The binding site on this target, a DUF1016 family protein from Bacteroidota, is a long, mostly helical surface where hydrophobic side chains lie among arginines, glutamates and small polar residues. A binder has to cover the greasy parts without crowding them or burying polar groups that lack partners. The starting point is an 81-residue, three-helix minibinder that meets the target mainly through helices 1 and 3.

Target sequence: MEKNATNVVLVSEIKTLIEQSKQQLAVVVNATMSELYWRIGKRINQELIHLESNEKYGKQIVATLWRQLESEYGSSFSEKNLRRMMQFAKVFPDEKIVVSMIRNLSWSHIKELLQLDKTNFRVAEYLTLLPPQEVL

Starting binder: DVEEKLIAFIVRYLEKVEDILETVSSSSDLVEKIKEVSKEAAKEFAEIEKEDGDTEVVRDWKEDFKEILAKINKILKDLAL

Folding the sequences together gives this model.
């Protein structure tokens, strides 16, 4: 111990407050990005509904959008990530459920959920009721 | 499409904030860098608004973007203490 026990406790408390604030900022950023990804996926899916069952034309729209967005805004708009945004909005069309998920899960966890079989929507619903993964 | 462009712009801004969070360990440097990126993003949004016009869609996203900036700035005040 460099000094008395009171100084050690105060330094530890200040470090904890700083880390909590950094974590809170990361949560806000991640939640906001996940919501925006959901909105992008919803928008693209709405465009494709107008095209009905034209799969080839739908793939052309996604590819064109992917090239434009990725070129200007970076790898977050890769074709793979855009398809995950579309899947996210298709699997979870109810905004209330999405808001709950975003509060409890990171985009990385949401991506893992989307890799599960669609018939396991009940599993995804239960995951919104669990505490953050880091706690466990 | 203007809406998708605005969303993609905001995502790019948030990625810059996330990168700063991952690479900068000093609280004071983190606050300074995020404030700088936020200020530049506000200027860039104003340029998009100028080019694409003052439509209802642009006004709605301006308010959403302001709300995002306000949330981040509130947390930055805690870090500055």
């Amino acid at each position: 111990m460099e000094k008395n026990a009171t100084n050690v406790v105060l330094v530890s408390e200040i470090k904890t407050l700083i880390e909590q604030s950094k974590q809170q900022l990361a949560v806000v950023v991640n939640a906001t990005m996940s919501e925006l990804y959901w909105r992008i996926g919803k928008r693209i899916n709405q465009e494709l509904i107008h095209l009905e069952s034209n799969e080839k034309y739908g793939k052309q729209i996604v590819a064109t959008l992917w090239r434009q967005l990725e070129s200007e805004y970076g790898s977050s708009f890769s074709e793979k990530n855009l398809r995950r945004m579309m899947q996210f909005a298709k699997v979870f069309p109810d905004e209330k459920i999405v808001v709950s998920m975003i509060r409890n899960l990171s985009w990385s966890h949401i991506k893992e959920l989307l890799q599960l079989d669609k018939t396991n929507f009940r599993v995804a619903e239960y995951l919104t009721l669990l505490p953050p993964q880091e706690v466990l | 499409d203007v809406e998708e462009k605005l969303i993609a712009f905001i995502v790019r801004y948030l990625e810059k904030v996330e990168d700063i969070l991952e690479t900068v360990s000093s609280s004071s440097d983190l606050v300074e860098k995020i404030k700088e990126v936020s200020k530049e993003a506000a200027k860039e949004f104003a340029e998009i608004e100028k080019e694409d016009g003052d439509t209802e869609v642009v006004r709605d996203w301006k308010e959403d973007f302001k709300e995002i900036l306000a949330k981040i700035n509130k947390i930055l005040k805690d870090l500055a203490l």

All structures here are models, so every effect on binding is a prediction, not a measurement. Each variant is made from and compared with the working design, meaning the best one so far. Mutated positions always belong to the binder.

## Position 17, leucine

V to L at position 17 is predicted to diminish binding. The original valine, in helix 1, rests against the target's V29, and with leucine the complex cannot be modeled reliably. The longer side chain may not fit this spot, so valine stays.

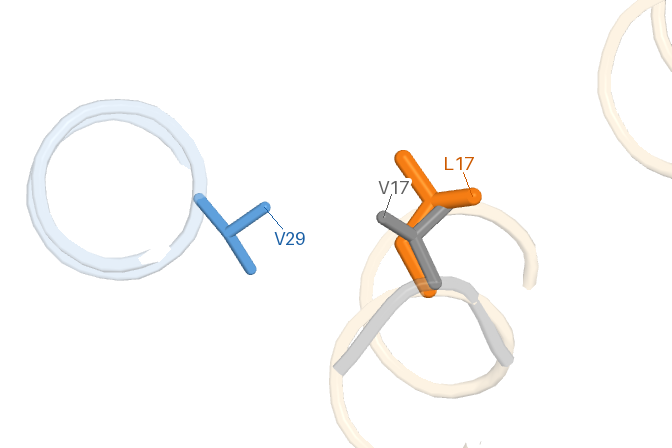
V to L at position 17 beside target V29, with the old side chain in gray, the new one in orange and target residues in blue. Here and below, any dashes link polar atoms that lie close in one sampled model; the text counts only contacts that most of the models share.

## Position 7, leucine

Changing I to L at position 7 is predicted to diminish binding sharply. The helix 1 isoleucine lies against target L36 and I40, while the variant has no dependable bound arrangement. The two residues differ only in branching, which suggests that shape matters in these surroundings. The mutation is set aside.

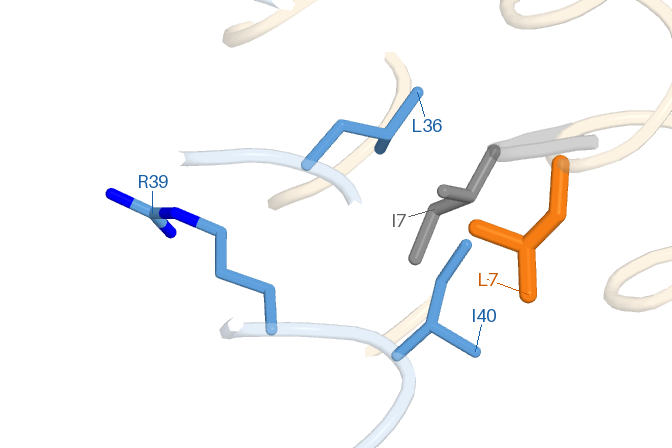
I to L at position 7, with target L36, R39 and I40.

## Position 8, serine

With A to S at position 8, predicted binding falls steeply. This helix 1 alanine nestles against the target's aromatic Y73 and F77, and the serine variant's placement is uncertain. A hydroxyl is probably costly to bury against those rings, and serine also favors a helix less than alanine does. Alanine is retained.

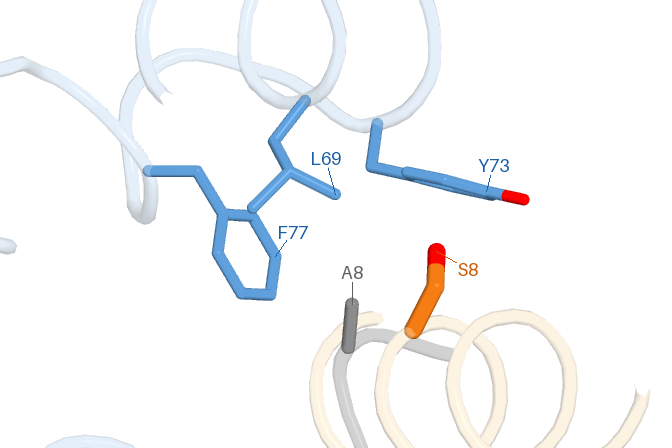
A to S at position 8, with target L69, Y73 and F77.

## Position 78, tyrosine

D to Y at position 78 is expected to diminish binding. Both side chains only graze target S21 from helix 3, so the ring adds no real packing. Elsewhere, binder V17 loses its contact with target V29, which may contribute. The aspartate remains.

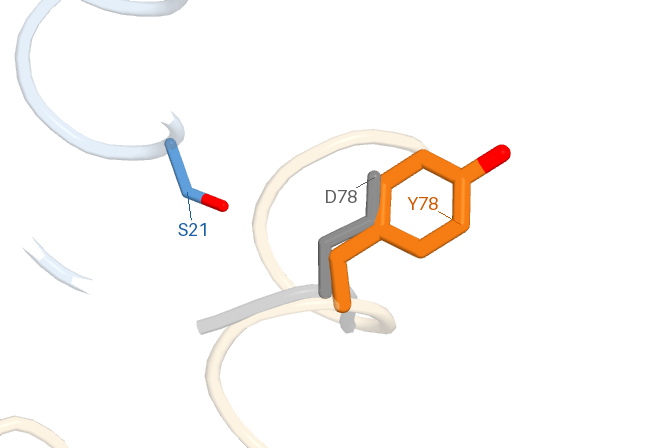
D to Y at position 78, near target S21.

## Position 4, isoleucine

E to I at position 4 is predicted to boost binding. The glutamate, early in helix 1, leans on target R43 and L65, whereas isoleucine settles against target L69. A nonpolar side chain plausibly suits this leucine-lined patch better than a carboxylate, even though binder F9 loses contact with target Y73. This variant becomes the working design.

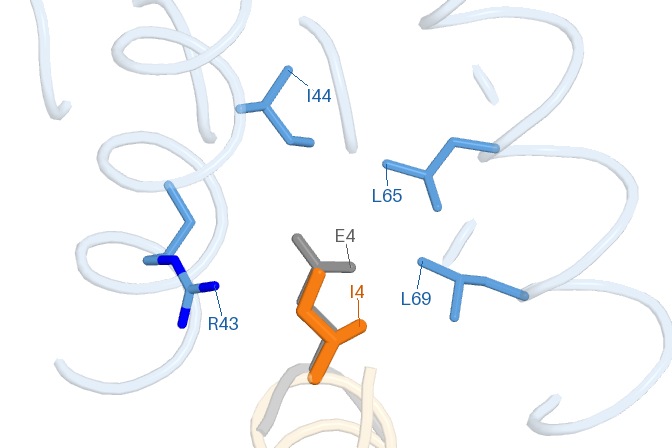
E to I at position 4, with target R43, I44, L65 and L69.

## Position 30, tyrosine

The mutation L to Y at position 30 diminishes predicted binding. From helix 2, leucine contacts target K22. Tyrosine keeps that contact, reaches target I18 and L25, and hydrogen bonds to the I18 backbone, while binder L21 and V24 gain backbone hydrogen bonds with target K22. These additions do not explain the decline, but they show that more contacts need not make a better design. Leucine is kept.

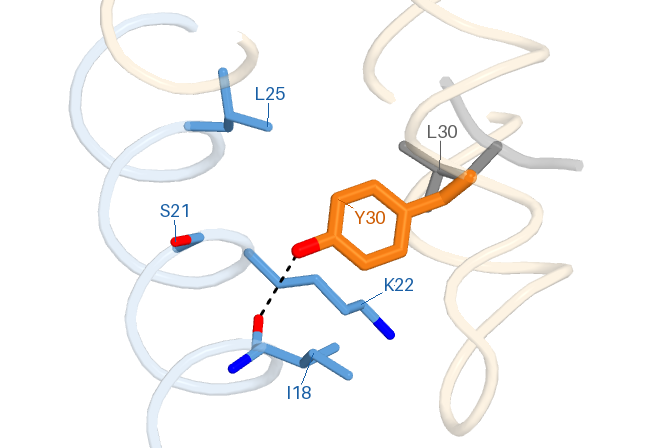
L to Y at position 30, with target I18, S21, K22 and L25.

## Position 10, leucine

I to L at position 10 leaves predicted binding essentially unchanged. Either residue lies against target L36 from helix 1, so this contact appears to accept both branching patterns. The working design keeps isoleucine.

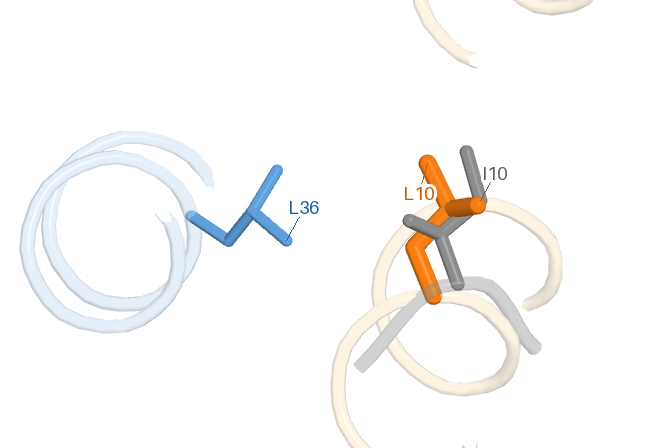
I to L at position 10, beside target L36.

## Position 17, tryptophan

For V to W at position 17, the prediction is greatly diminished binding. Valine's contact with target V29 gives way to a complex with no trustworthy geometry. Leucine and tryptophan both fare worse than valine, and the bulkier one more so, which points to limited room. Valine again stays.

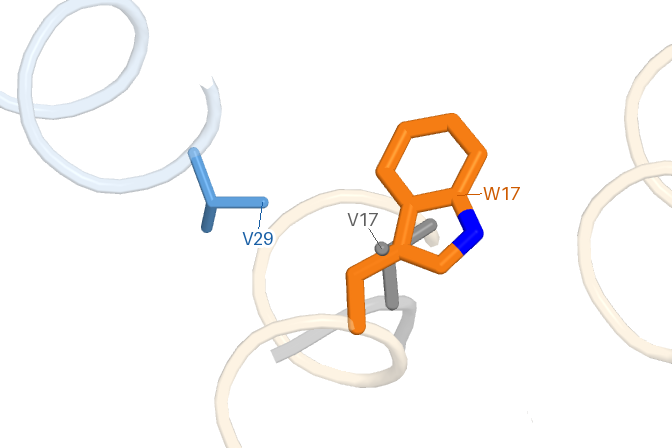
V to W at position 17, beside target V29.

## Position 15, phenylalanine

E to F at position 15 is predicted to diminish binding severely. The helix 1 glutamate hydrogen bonds to target S76, and the phenylalanine variant cannot be placed with confidence. Its ring has no way to make that bond and may also be too bulky. The mutation is dropped.

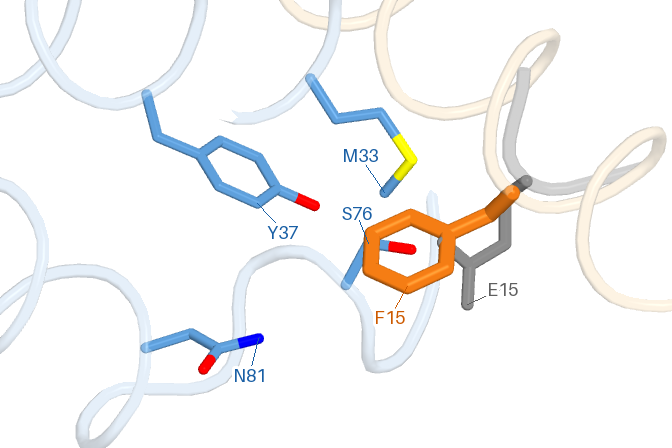
E to F at position 15, with target M33, Y37, S76 and N81.

## Positions 1, 4 and 79

Together, D to W at position 1, I to M at position 4 and L to Y at position 79 are predicted to diminish binding substantially. In the working design, the N-terminal D1 forms a salt bridge with target R43, I4 contacts target L69, and L79 in helix 3 covers target I18 and S21. The variant yields no reliable complex. Losing the charge pair or disturbing the fit at either end of the site could be responsible, but the effects cannot be separated. None is carried forward.

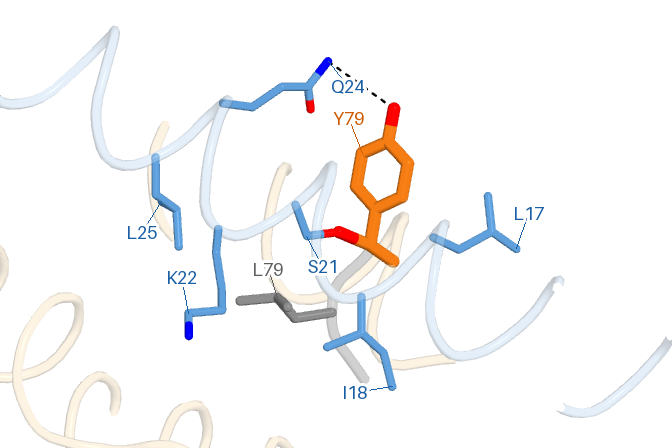
L to Y at position 79, with target residues including I18, S21, K22 and L25.

## Position 15, glutamine

Replacing E with Q at position 15 boosts predicted binding. Glutamine preserves the hydrogen bond to target S76, so the contacts alone do not account for the gain. A neutral amide may be cheaper to take out of water than a carboxylate, while still supplying the polar partner that phenylalanine cannot. Q15 joins I4 in the working design.

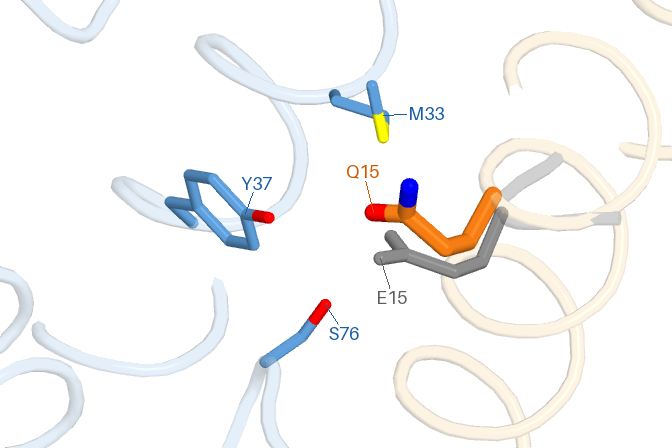
E to Q at position 15, with target M33, Y37 and S76.

## Positions 5, 14 and 18

Combining K to H at position 5, L to W at position 14 and E to S at position 18 greatly diminishes predicted binding. All three lie in helix 1. Beforehand, L14 fits among target V29, T32 and M33, while K5 brushes target Y73 and E18 skims target V29, N30 and M33. Afterward, the binder's position is unresolved. Crowding by tryptophan is a plausible cause, though no variant tests it alone. All three mutations are discarded.

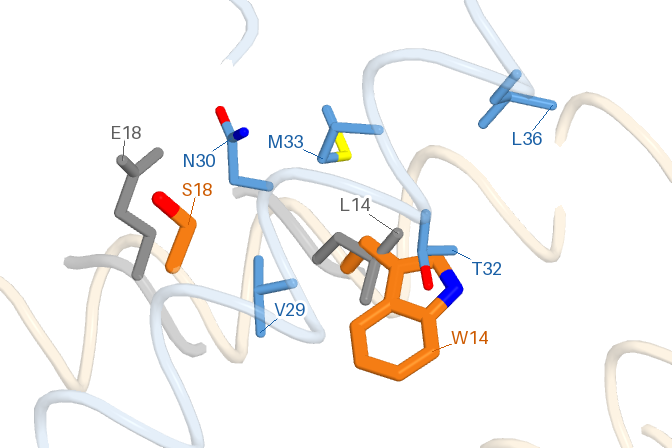
L to W at position 14 and E to S at position 18, with target V29, N30, T32, M33 and L36.

## Position 11, alanine

V to A at position 11 is expected to diminish binding. Valine, in the middle of helix 1, sits firmly against target L36, Y37 and F77. Alanine makes only glancing contact with these and with target M33, probably leaving a hydrophobic hollow underfilled. The working design holds on to valine.

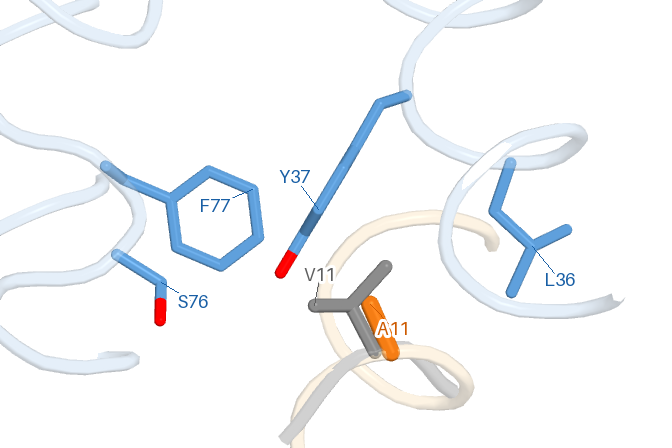
V to A at position 11, with target L36, Y37, S76 and F77.

## Position 21, aspartate

With L to D at position 21, predicted binding stays about level. Leucine, late in helix 1, touches target L25 and A26, and aspartate keeps only L25. Meanwhile, binder V17 gains contact with target L25 and binder V24 forms a backbone hydrogen bond with target K22, perhaps offsetting the loss. Leucine remains in place.

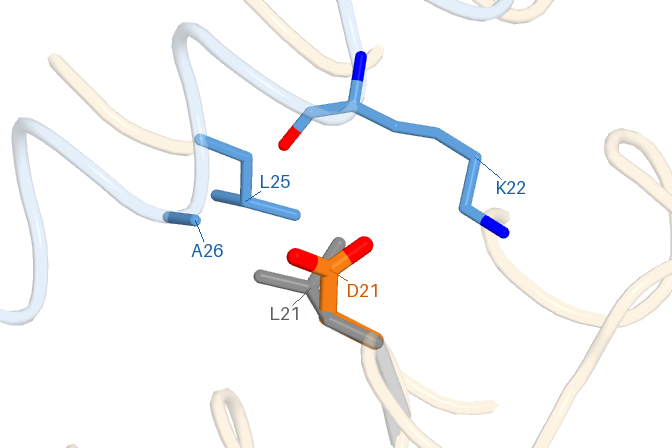
L to D at position 21, with target K22, L25 and A26.

## Position 24, aspartate

V to D at position 24 is predicted to diminish binding dramatically. Neither side chain makes a lasting contact with the target, so contacts offer no explanation. The position lies in the loop between helices 1 and 2, where valine might support the binder's own shape. The mutation is not adopted.

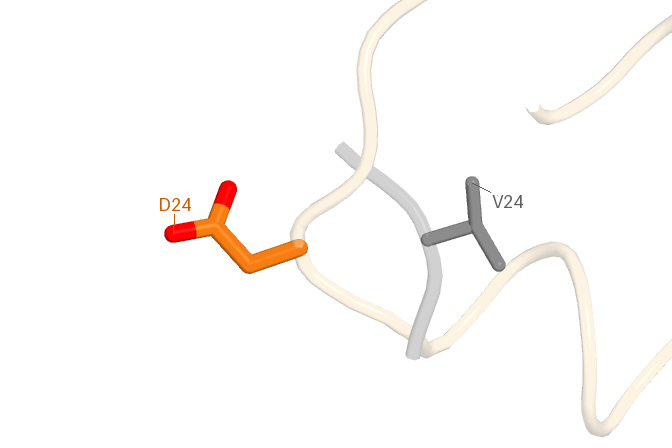
V to D at position 24, with the old binder overlaid on the new pose and no target residue close enough to draw.

## Positions 5, 7 and 52

Together, K to D at position 5, I to L at position 7 and D to I at position 52 are predicted to boost binding. Where lysine only brushes target Y73, D5 makes a backbone hydrogen bond with it, although it also sits near the like charge of target E72. Position 7 shifts from target L36 and I40 to the side chain of R39 and I40. Position 52, in helix 2, has no persistent target contact before or after.

No single mutation can take the credit. L7 alone sharply diminishes predicted binding in the starting design, so its effect seems to depend on context, which now includes I4 and Q15 as well as D5 and I52. All three mutations enter the working design.

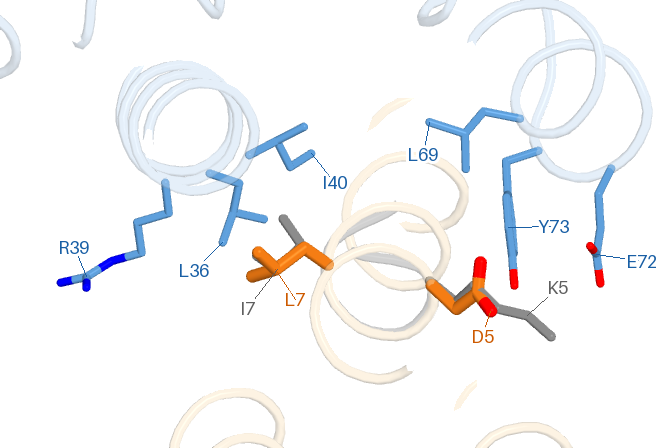
I to L at position 7 and K to D at position 5, with target L36, R39, I40, L69, E72 and Y73.

## Position 3, leucine

E to L at position 3 brings a large drop in predicted binding. The helix 1 glutamate forms a salt bridge with target R43, whereas leucine finds no stable partner, and binder D1 also stops leaning on R43. The lost charge pair likely loosens this end of the interface. Glutamate is retained.

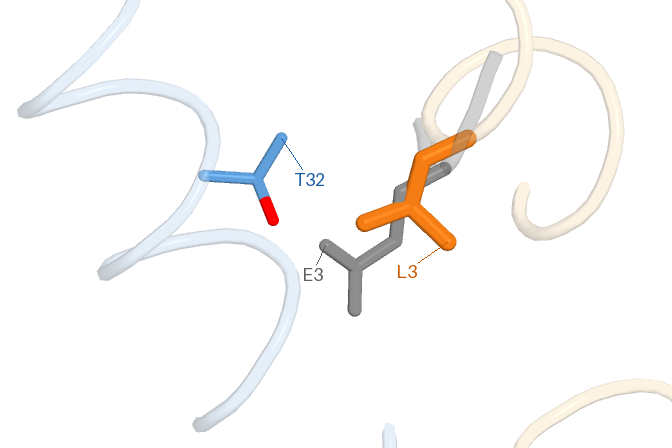
E to L at position 3, with the old binder overlaid on the new pose and target T32 drawn.

## What the target asks of a binder

The best design overall carries five mutations: E to I at position 4, K to D at position 5, I to L at position 7, E to Q at position 15 and D to I at position 52. Its interface is modeled with confidence, and it is predicted to bind far better than the start.

Final binder: DVEIDLLAFIVRYLQKVEDILETVSSSSDLVEKIKEVSKEAAKEFAEIEKEIGDTEVVRDWKEDFKEILAKINKILKDLAL

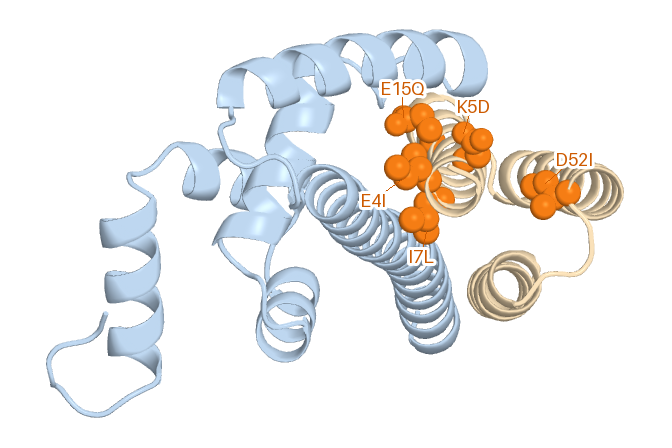
The whole final complex, with the target in pale blue, the binder in pale orange and side chains that differ from the start as orange spheres.

The predictions favor a closely sized hydrophobic stripe along helix 1. That means isoleucine at position 4 against target L69, alanine at 8 against target Y73 and F77, valine at 11 against target L36, Y37 and F77, and valine at 17 against target V29. Binder L14 fills the space by target V29, T32 and M33. Position 10 accepts isoleucine or leucine, while leucine at 7 is favored only alongside the other retained mutations.

Around that stripe, the models prefer an acid at position 3 for target R43 and a neutral hydrogen bonder at 15 for target S76. Binder D1 also pairs with target R43, and binder R12 bonds to the backbone of target E72. In helix 3, W61, I68, K71, I72, I75 and L79 follow the target from R39 to I18, though none is tested individually.

The predictions argue against enlarging position 17, shrinking 11, putting a hydroxyl at 8, or replacing the polar groups at 3 and 15 with hydrophobic ones. They also disfavor tyrosine at 30 or 78, and aspartate at 24, even though that loop side chain has no lasting hold on the target.